# Fitting an antibody to a methionine-rich strand of an RND transporter

The surface this antibody covers centres on a beta strand and the loop leading into it. Methionines make the stretch greasy, its backbone offers hydrogen bonds, and acidic side chains lie on and beside it. The target is an RND transporter from Hyphomicrobiales, possibly just one domain of it, and the binder is an antibody Fv.

Target sequence: MNGQLSVVRIDTGRAPSAPSQSSAQPAAANLPTVSGTVEKVDTGAGKITLDHGAIPNLNMDAMTMVFRAQDPAILKGVKAGDKVQFQADRVNGQISVISIRKAR

Starting binder: VH: QVQLVQSGAEVKKPGASVKVSCKGSGYTFRNSNMHWVRQAPGQRLEWIGEINAYNSYKRYNQKFKGRVTLTVDISASTAYMELSSLRSEDTAVYYCARNGATINTLAIWGQGTLVTVSS VL: DVVMTQSPLSLPVTPGEPASISCRSSQSLDSSDRRNYLNWYLQKPGQSPQLLIYGVSNRFSGVPDRFSGSGSGTDFTLKISRVEAEDVGVYYCMQKRYLPPTFGQGTKVEIK

A model of the two together, with the target as the first chain:
């Protein structure tokens, strides 16, 4: 039995429209979202220390670590003690936070 | 299996330094933190500090700041804790411990290293 | 530092009977991030500590279901539904919400 999965070329017919949400945060669509708690923010250096869950795309365990922010502007309004959801990836050889937002 | 294997027992004189090693195996060493904890005879466990093997970020219990140095050697999958200016009250079993894969706490522990400081 | 206070400090038990250990923190450990920072460890005679319970109530891998944890705020409890001979040792609670992480005094569980 040839068990090859059939791939149907996708027609461009649109699903019912979702509410339009224009996001300025270019989170990569395939990066997992990870929960964390902010330990420290160094806005001047563009760095954030997170107590975070596992990061599957980086094969990284749950731990506390310092990250660079890909865009330092994403750290605006984030402070120690905040609960956050974030995405991280390797950017030019360095582990970086790509997007971050406060959770409740 | 994930294991942490520590160096053997040490006997030191007051004023000396000791460096305890902790070799990790069965996991990717650079992807987690290493914690150090001690237990003096008959006393509760006392956290010393932690080091992130990825970027050498460190946090110390203020009680030990200035006397303790935490380092890692990624190529040897080994963490080190050095305690200087030893005194008799530093006599204790010293443990290393790492995070769990999905939980940020002291999940996997080494066997302990007895450090005896005697005059 | 957050002070962790355990009760009782010594707990002689008969095999097959339940055991209950209390842990009180000097500050609330509640967090809106749902990552409660209260753990329980067992140190068997002559061994290093082993993680039993993390996040108040979650059993670590391989821990028997006779162990359970509960609590919130400043008050936490570890229960052993039926104590077995292998459960002897010193039990510690630990908080990891505030730096430095701190441990309780320990509760020595032993067979009477």
């Amino acid at each position: 039995m040839n068990g090859q999965l059939s791939v149907v070329r996708i027609d461009t017919g649109r699903a019912p429209s979702a509410p339009s949400q224009s996001s300025a945060q270019p989170a990569a669509a395939n990066l997992p979202t990870v929960s964390g708690t902010v330990e420290k923010v160094d806005t001047g250096a563009g760095k954030i220390t997170l107590d975070h869950g596992a990061i599957p795309n980086l094969n990284m365990d749950a731990m506390t670590m310092v990250f660079r922010a890909q865009d330092p502007a994403i750290l605006k309004g984030v402070k120690a003690g905040d609960k956050v959801q974030f995405q991280a990836d390797r950017v030019n050889g360095q582990i970086s936070v790509i997007s971050i937002r406060k959770a409740r | 299996q994930v294991q942490l294997v520590q160096s053997g027992a040490e006997v030191k004189k007051p004023g000396a330094s000791v460096k305890v090693s902790c070799k990790g195996s069965g996991y990717t060493f650079r992807n987690s933190n290493m914690h150090w904890v001690r237990q003096a005879p008959g006393q509760r466990l006392e956290w010393i500090g932690e080091i992130n093997a990825y970027n050498s970020y460190k946090r110390y219990n203020q009680k030990f700041k200035g006397r303790v140095t935490l380092t890692v050697d990624i190529s040897a999958s080994t963490a080190y804790m050095e305690l200087s200016s030893l005194r008799s009250e530093d006599t204790a079993v010293y443990y290393c411990a790492r995070n769990g894969a999905t939980i940020n706490t002291l999940a996997i522990w080494g066997q302990g290293t007895l450090v005896t400081v005697s005059s | 530092d957050v002070v962790m206070t355990q009760s009782p400090l010594s707990l002689p038990v008969t095999p097959g009977e339940p055991a209950s250990i209390s842990c009180r923190s000097s500050q609330s450990l509640d967090s809106s991030d749902r990552r409660n920072y209260l753990n329980w460890y067992l140190q068997k005679p002559g061994q290093s500590p082993q993680l039993l319970i993390y996040g108040v109530s979650n059993r670590f891998s391989g821990v028997p279901d006779r162990f359970s944890g509960s609590g919130s705020g400043t008050d936490f409890t570890l229960k052993i539904s039926r104590v077995e001979a292998e459960d002897v040792g010193v039990y510690y609670c630990m908080q990891k919400r505030y730096l430095p992480p701190t441990f309780g005094q320990g509760t020595k569980v032993e067979i009477k």

Nothing here is measured in a lab: the structures are predicted, and each effect is judged from the modelled interface. Binder residues carry H: or L: for the heavy or light chain, and target residues have no prefix. Numbering runs sequentially along each chain, without an antibody scheme. Each mutant is made from the running best and compared with it.

## The heavy chain along the central strand

Is the combination of H:N33Q, H:N55E and L:S32G positive, negative or null for affinity? Strongly negative, the prediction says. In the starting design, H:Asn33 rests against Met63 and hydrogen-bonds to the Thr64 backbone, H:Asn55 bonds to the Val66 backbone, and L:Ser32 has no lasting contact. The mutant cannot be placed reliably on the target, and the blame could lie with any of the three.

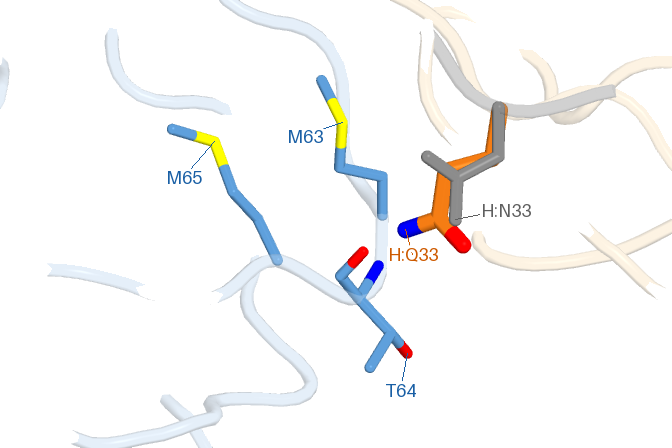
H:N33Q overlaid on the earlier pose near Met63, Thr64 and Met65, with the old side chain gray, the new one orange and target residues blue. The close-ups each come from a single predicted structure, whose polar contacts are dashed; the text goes by what most predictions agree on, which may be fewer bonds.

Can H:N33Q alone be regarded as beneficial? Yes, it is predicted to help, and it becomes the running best. Glutamine keeps the amide, adds one carbon of reach and holds the same contacts with Met63 and Thr64. Nearby, H:Asn52 and H:Tyr54 now meet Met63, and H:Tyr54 bonds to the Leu58 backbone, while H:Asn55 loses its bond to Val66. The longer CDR-H1 side chain may help by letting CDR-H2 settle differently.

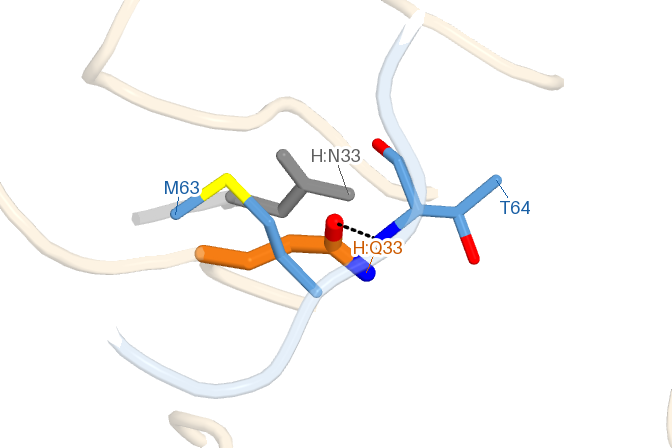
H:N33Q beside Met63 and Thr64.

Should H:N55E with H:S56D and L:S32G be considered a gain-of-binding mutant? No, predicted binding falls sharply, and no dependable complex emerges. Of the three original residues, only H:Asn55 has a steady contact, against Met65. Two new negative charges may be awkward beside that nonpolar side chain in this version of CDR-H2.

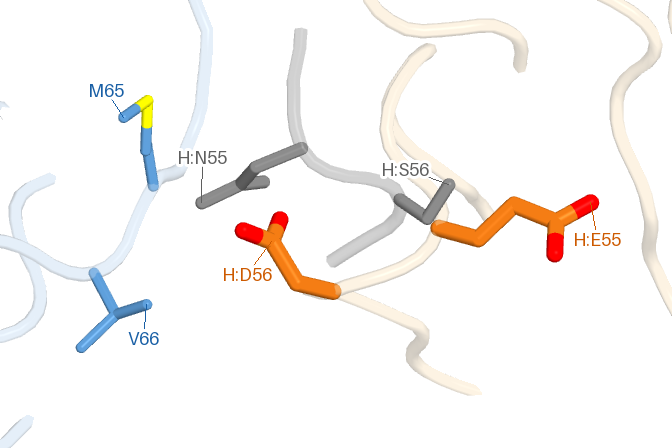
H:S56D and H:N55E overlaid on the earlier pose near Met65 and Val66.

Suppose H:A53G, H:S56D and L:S32G are introduced: what happens to binding? Little change is predicted, so they are not kept. None of these positions holds the target before or after, although H:Ser32 gains a hydrogen bond to Asp61 and L:Asp33 comes against Lys83. With H:S56D and L:S32G tolerated here, suspicion for the previous loss falls on H:N55E.

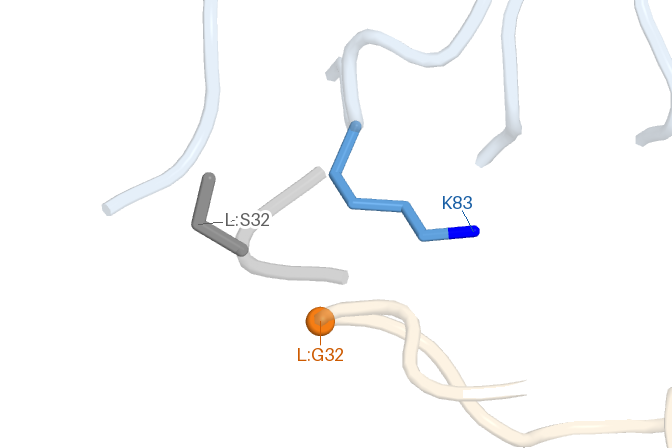
L:S32G near Lys83, with the old binder overlaid on the new pose.

## Around Glu39, Met65 and Thr37

Is the mutant with H:S32T, H:R59Y and L:R34K a stronger binder than the running best? No, it is predicted to be much weaker, with no clear docking position. H:Ser32 only grazes Asp61 and Met63, but both arginines form salt bridges with Glu39, and L:Arg34 also lies against Thr37 and Gly81. Tyrosine removes one positive charge and lysine reshapes the other, plausibly loosening the hold on Glu39.

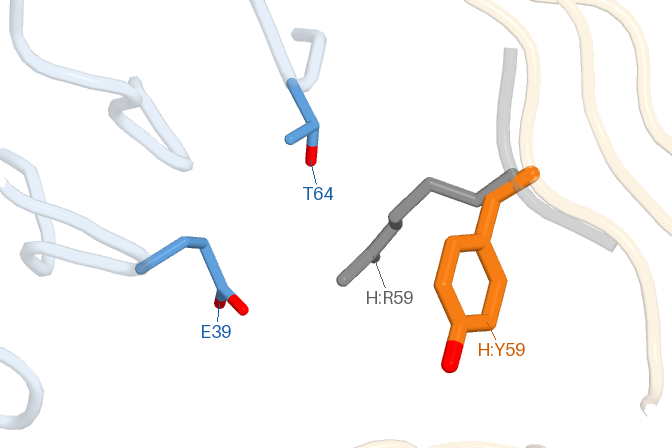
H:R59Y overlaid on the earlier pose near Glu39 and Thr64.

Does H:N55E by itself improve binding, or is it a liability? It is a serious predicted liability. The neutral amide against Met65 becomes a longer, charged side chain, and the binder's placement turns uncertain. With the loop as it stands, the carboxylate may be forced against a surface that cannot compensate for the water it sheds.

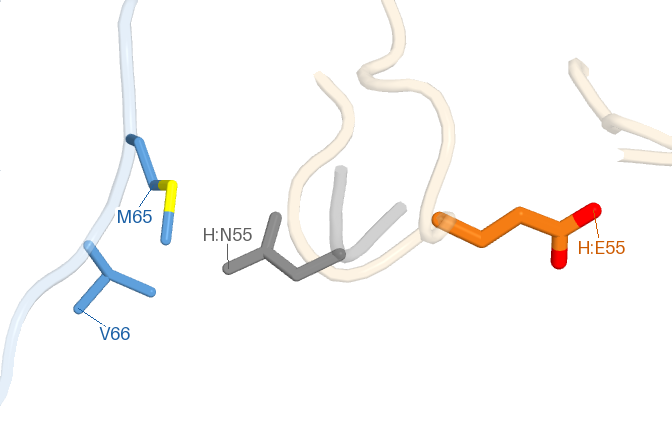
H:N55E overlaid on the earlier pose near Met65 and Val66.

How do H:S32V, H:N55M and L:R34H rate for affinity: positive, negative or null? Very negative, as modelled. Methionine might seem a natural partner for Met65, but the mutant finds no convincing fit. Valine adds a nonpolar branch near Asp61, and mostly neutral histidine is a poor replacement for the arginine paired with Glu39. Either could mask what methionine does.

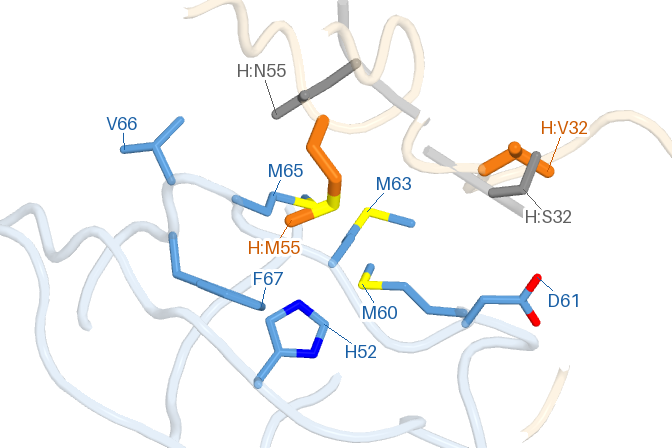
H:N55M and H:S32V overlaid on the earlier pose, with target residues including Asp61, Met63, Met65 and Val66.

Can H:A53K, H:S56D and L:Y37E be regarded as good for engaging the target? No, they are predicted to be highly detrimental, leaving the complex poorly defined. The two heavy-chain positions have no steady contact beforehand, whereas L:Tyr37 hydrogen-bonds to Thr37. Glutamate lacks tyrosine's reach and donor hydroxyl, and it brings negative charge toward Asp51. The bulky lysine could also disturb CDR-H2.

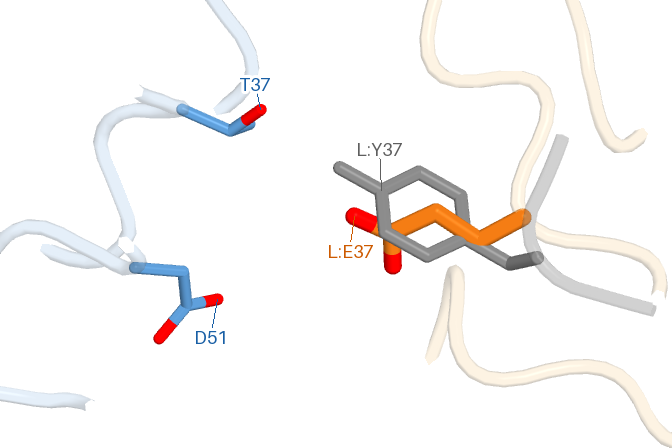
L:Y37E with Thr37 and Asp51.

## The side chains facing Met63

Do H:Q33Y, L:R34S and L:Y37G make a gain-of-binding mutant? No, the computed loss is large, and the binder has no trustworthy position. A bulky ring replaces the glutamine fitted against Met63 and Thr64. Meanwhile, CDR-L1 gives up the side chains that reach Glu39 and Thr37, so several anchors are at risk together.

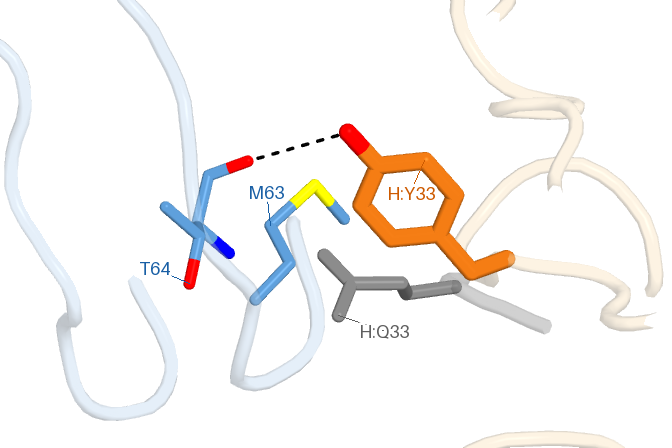
H:Q33Y with Met63 and Thr64.

Suppose the binder takes on H:Q33L, H:Y54S and H:G100H: what follows? Binding is expected to weaken greatly, with no reliable arrangement of the partners. Leucine's side chain cannot hydrogen-bond to Thr64. Serine is too small to replace H:Tyr54, which touches Met60, Met63, Met65 and Ile95 and bonds to Arg90 and the Leu58 backbone. Histidine may also crowd the spot where H:Gly100 skims Asp61 and Ala62.

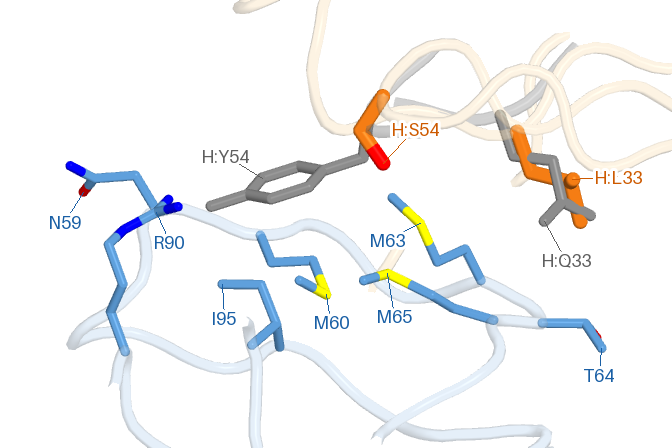
H:Y54S and H:Q33L overlaid on the earlier pose, with target residues including Met60, Met63, Thr64, Met65 and Ile95.

## The rim of the interface

Is H:A53G alone a stronger binder than the running best? No, it is modelled as far weaker. H:Ala53 has no stable contact with the target, so lost contacts do not explain why the docking becomes uncertain. Glycine may loosen CDR-H2, though its earlier tolerance alongside H:S56D and L:S32G suggests that any such cost depends on context.

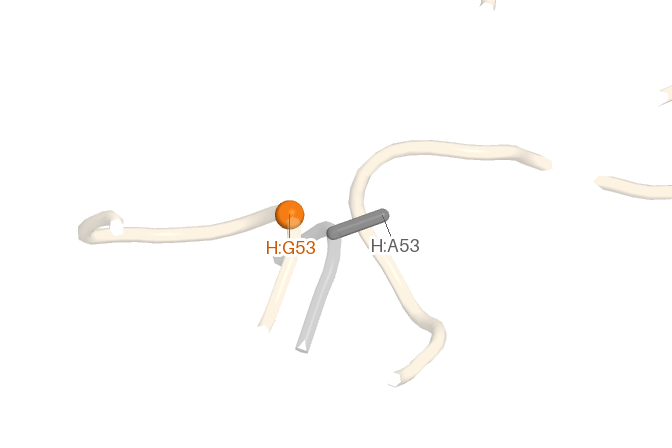
H:A53G, with no target residue close enough to draw.

Does H:A53G combined with L:S32G and L:P101Y improve binding, or is it a liability? It improves predicted binding, and all three enter the running best. None of the positions steadily touches the target before or after, while H:Tyr54 stops packing against Met63 and H:Asn104 against Asp51. The contacts do not explain the gain. Adding glycines and removing a CDR-L3 proline could change loop shape, but no single substitution can take the credit.

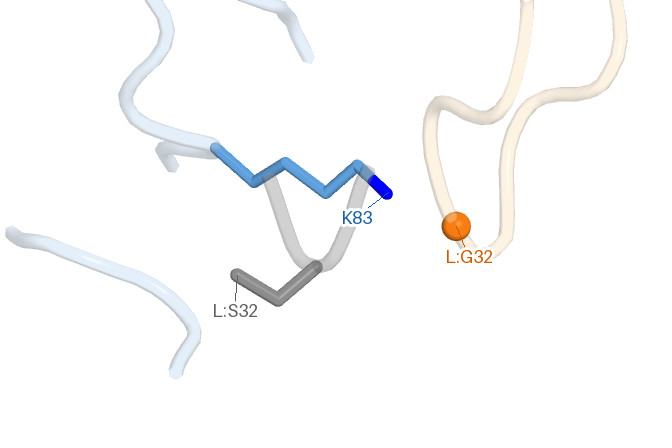
L:S32G beside Lys83, with the old binder placed on the new pose.

Is H:R30W positive, negative or null for affinity? Null, by prediction, and it is not kept. H:Arg30 sits near the like-charged Arg90, and tryptophan removes that charge without finding a contact of its own. H:Tyr54 regains Met63, but H:Asn31 loses its bond to the Asn59 backbone, so small effects may cancel.

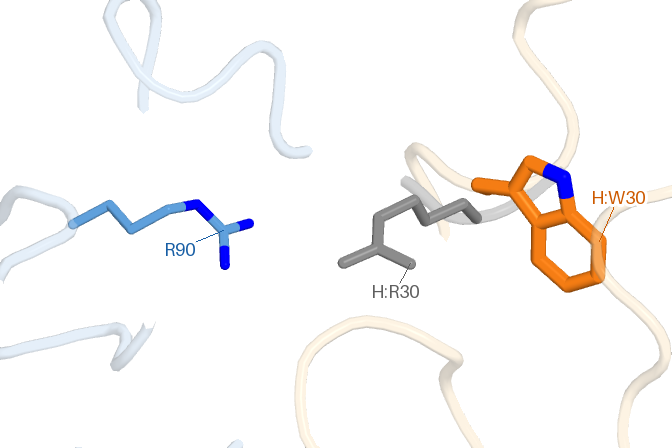
H:R30W near Arg90.

## CDR-H2 beside Met65 and Val66

Can H:N55E, H:S56D and L:R35P be regarded as beneficial? Yes, predicted binding improves, and this mutant becomes the running best. Where serine had no steady contact, H:Asp56 lies against Met65 and Val66 and hydrogen-bonds to the Val66 backbone. H:Glu55 stays off the target, which may explain why its charge is now tolerated, and L:Pro35 brushes Thr37.

Elsewhere, H:Thr28 bonds to Asn59 and H:Asn31 gains contacts with Leu58 and Met60, while H:Tyr54 releases Leu58 and H:Tyr57 leaves Val66. The same acidic pair fares badly without H:A53G, L:P101Y and L:R35P, so its surroundings appear decisive.

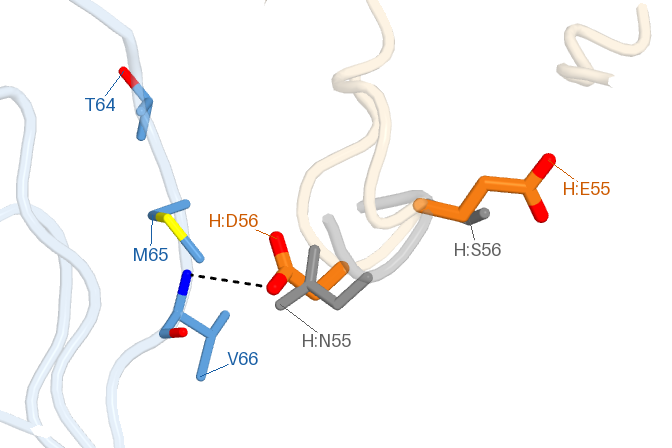
H:S56D and H:N55E near Thr64, Met65 and Val66, with the old binder overlaid on the new pose.

Should H:D56G be considered a gain-of-binding mutant? No, it loses a great deal of predicted binding. The contacts with Met65 and Val66 vanish, the binder shifts, and H:Tyr57 loses its hold on Glu39 and Thr49. This single substitution suggests that H:Asp56 both grips the strand and steadies its neighbour.

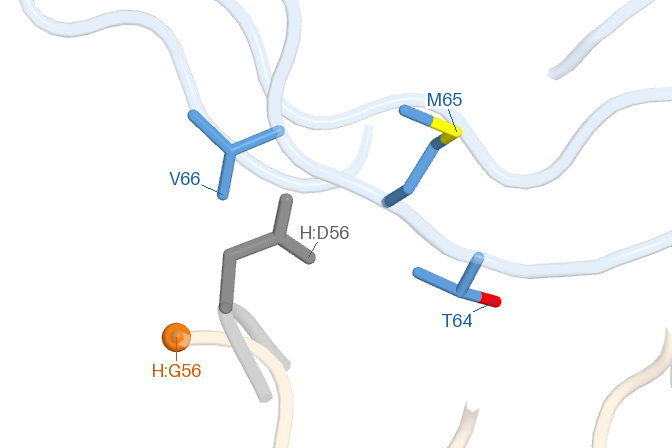
H:D56G with Thr64, Met65 and Val66.

Suppose H:Q33N, H:D56G and L:D33H arrive together: what happens to binding? It is expected to weaken severely, and no well-defined complex appears. The mutant shortens the helpful glutamine at Met63 and removes the aspartate at Val66. L:Asp33 only skims Thr37, Gly81 and Lys83, and the effect of histidine there cannot be separated out.

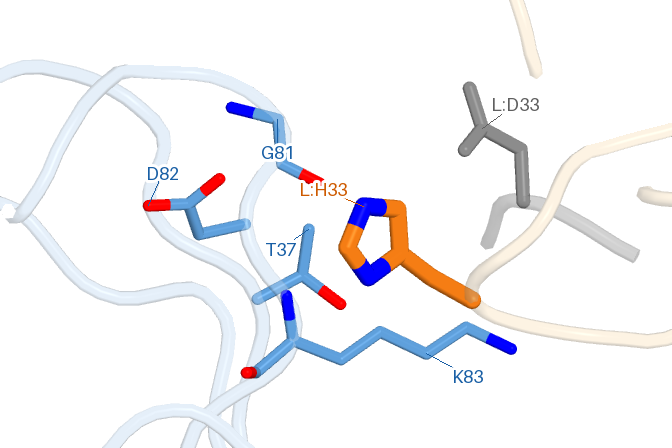
L:D33H overlaid on the earlier pose near Thr37, Gly81, Asp82 and Lys83.

Is the mutant with H:D56N, H:I103R and L:R34S stronger than the running best? No, it is predicted to be weaker. H:Asn56 keeps the Val66 contacts but not Met65. In CDR-H3, where isoleucine just grazed Ala62, H:Arg103 forms a salt bridge with Asp51, bonds to its backbone and to Thr37, and lies against His52, Gly53 and Ala62. However, H:Asn104 loses Ala62 and Met63, and L:Ser34 cannot keep the Glu39 salt bridge. These losses may outweigh the new contacts.

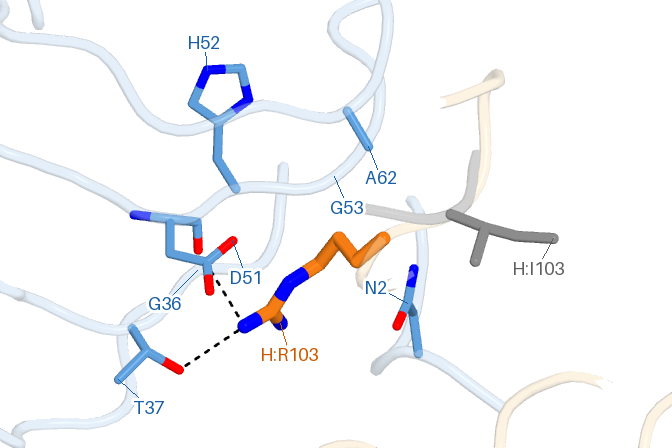
H:I103R among target residues including Thr37, Asp51, His52, Gly53 and Ala62.

Do H:T28I, H:D56L and L:L38F improve binding, or are they a liability? They are a major predicted liability. Isoleucine drops the hydrogen bond to Asn59, and leucine fails to engage Met65 or Val66 despite being nonpolar. The light-chain position stays off the target. H:Tyr57 trades its packing against Glu39 and Thr49 for Val66, and L:Gly32 loses a backbone bond to Lys83.

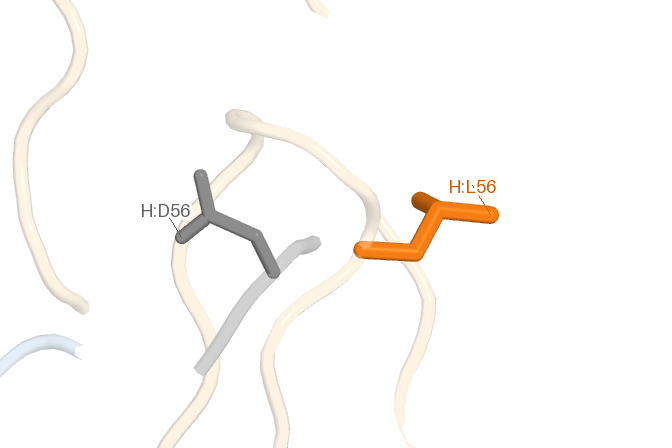
H:D56L with the old binder overlaid on the new pose and no target residue close enough to draw.

## The whole interface

The best design carries H:N33Q, H:A53G, H:N55E, H:S56D, L:S32G, L:R35P and L:P101Y. It is predicted to bind far better than the start, with a confidently modelled interface.

Final binder: VH: QVQLVQSGAEVKKPGASVKVSCKGSGYTFRNSQMHWVRQAPGQRLEWIGEINGYEDYKRYNQKFKGRVTLTVDISASTAYMELSSLRSEDTAVYYCARNGATINTLAIWGQGTLVTVSS VL: DVVMTQSPLSLPVTPGEPASISCRSSQSLDSGDRPNYLNWYLQKPGQSPQLLIYGVSNRFSGVPDRFSGSGSGTDFTLKISRVEAEDVGVYYCMQKRYLPYTFGQGTKVEIK

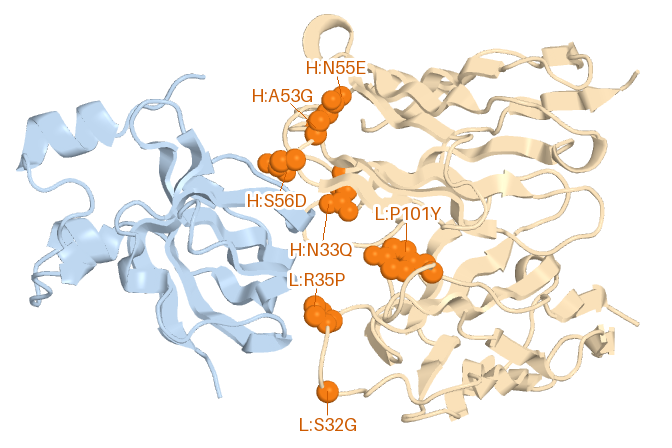
The final complex, with the target pale blue, the binder pale orange and side chains that differ from the start as orange spheres.

The predictions favor polar side chains that lie against the central strand while hydrogen-bonding to its backbone. The clearest cases are H:Gln33 at Met63 and Thr64, and H:Asp56 at Met65 and Val66. H:Asn31, H:Asn52, H:Asn99 and H:Asn104 add further backbone bonds, though none is tested by substitution. H:Tyr54 supplies a broad aromatic face for Met60, Met65 and Ile95.

Around the strand, the predictions favor keeping arginines opposite the acids: H:Arg59 and L:Arg34 at Glu39, and the untested H:Arg98 at Asp61. Every mutant that replaces H:Arg59, L:Arg34, H:Tyr54 or L:Tyr37 fares worse, although each carries other substitutions too.

They argue against trading H:Gln33 or H:Asp56 for greasy side chains, reducing H:Asp56 to glycine, or adding contacts at the expense of established ones. They also favor keeping loop substitutions in their combinations: H:A53G and H:N55E each sharply lower predicted binding alone, yet both belong to the best design.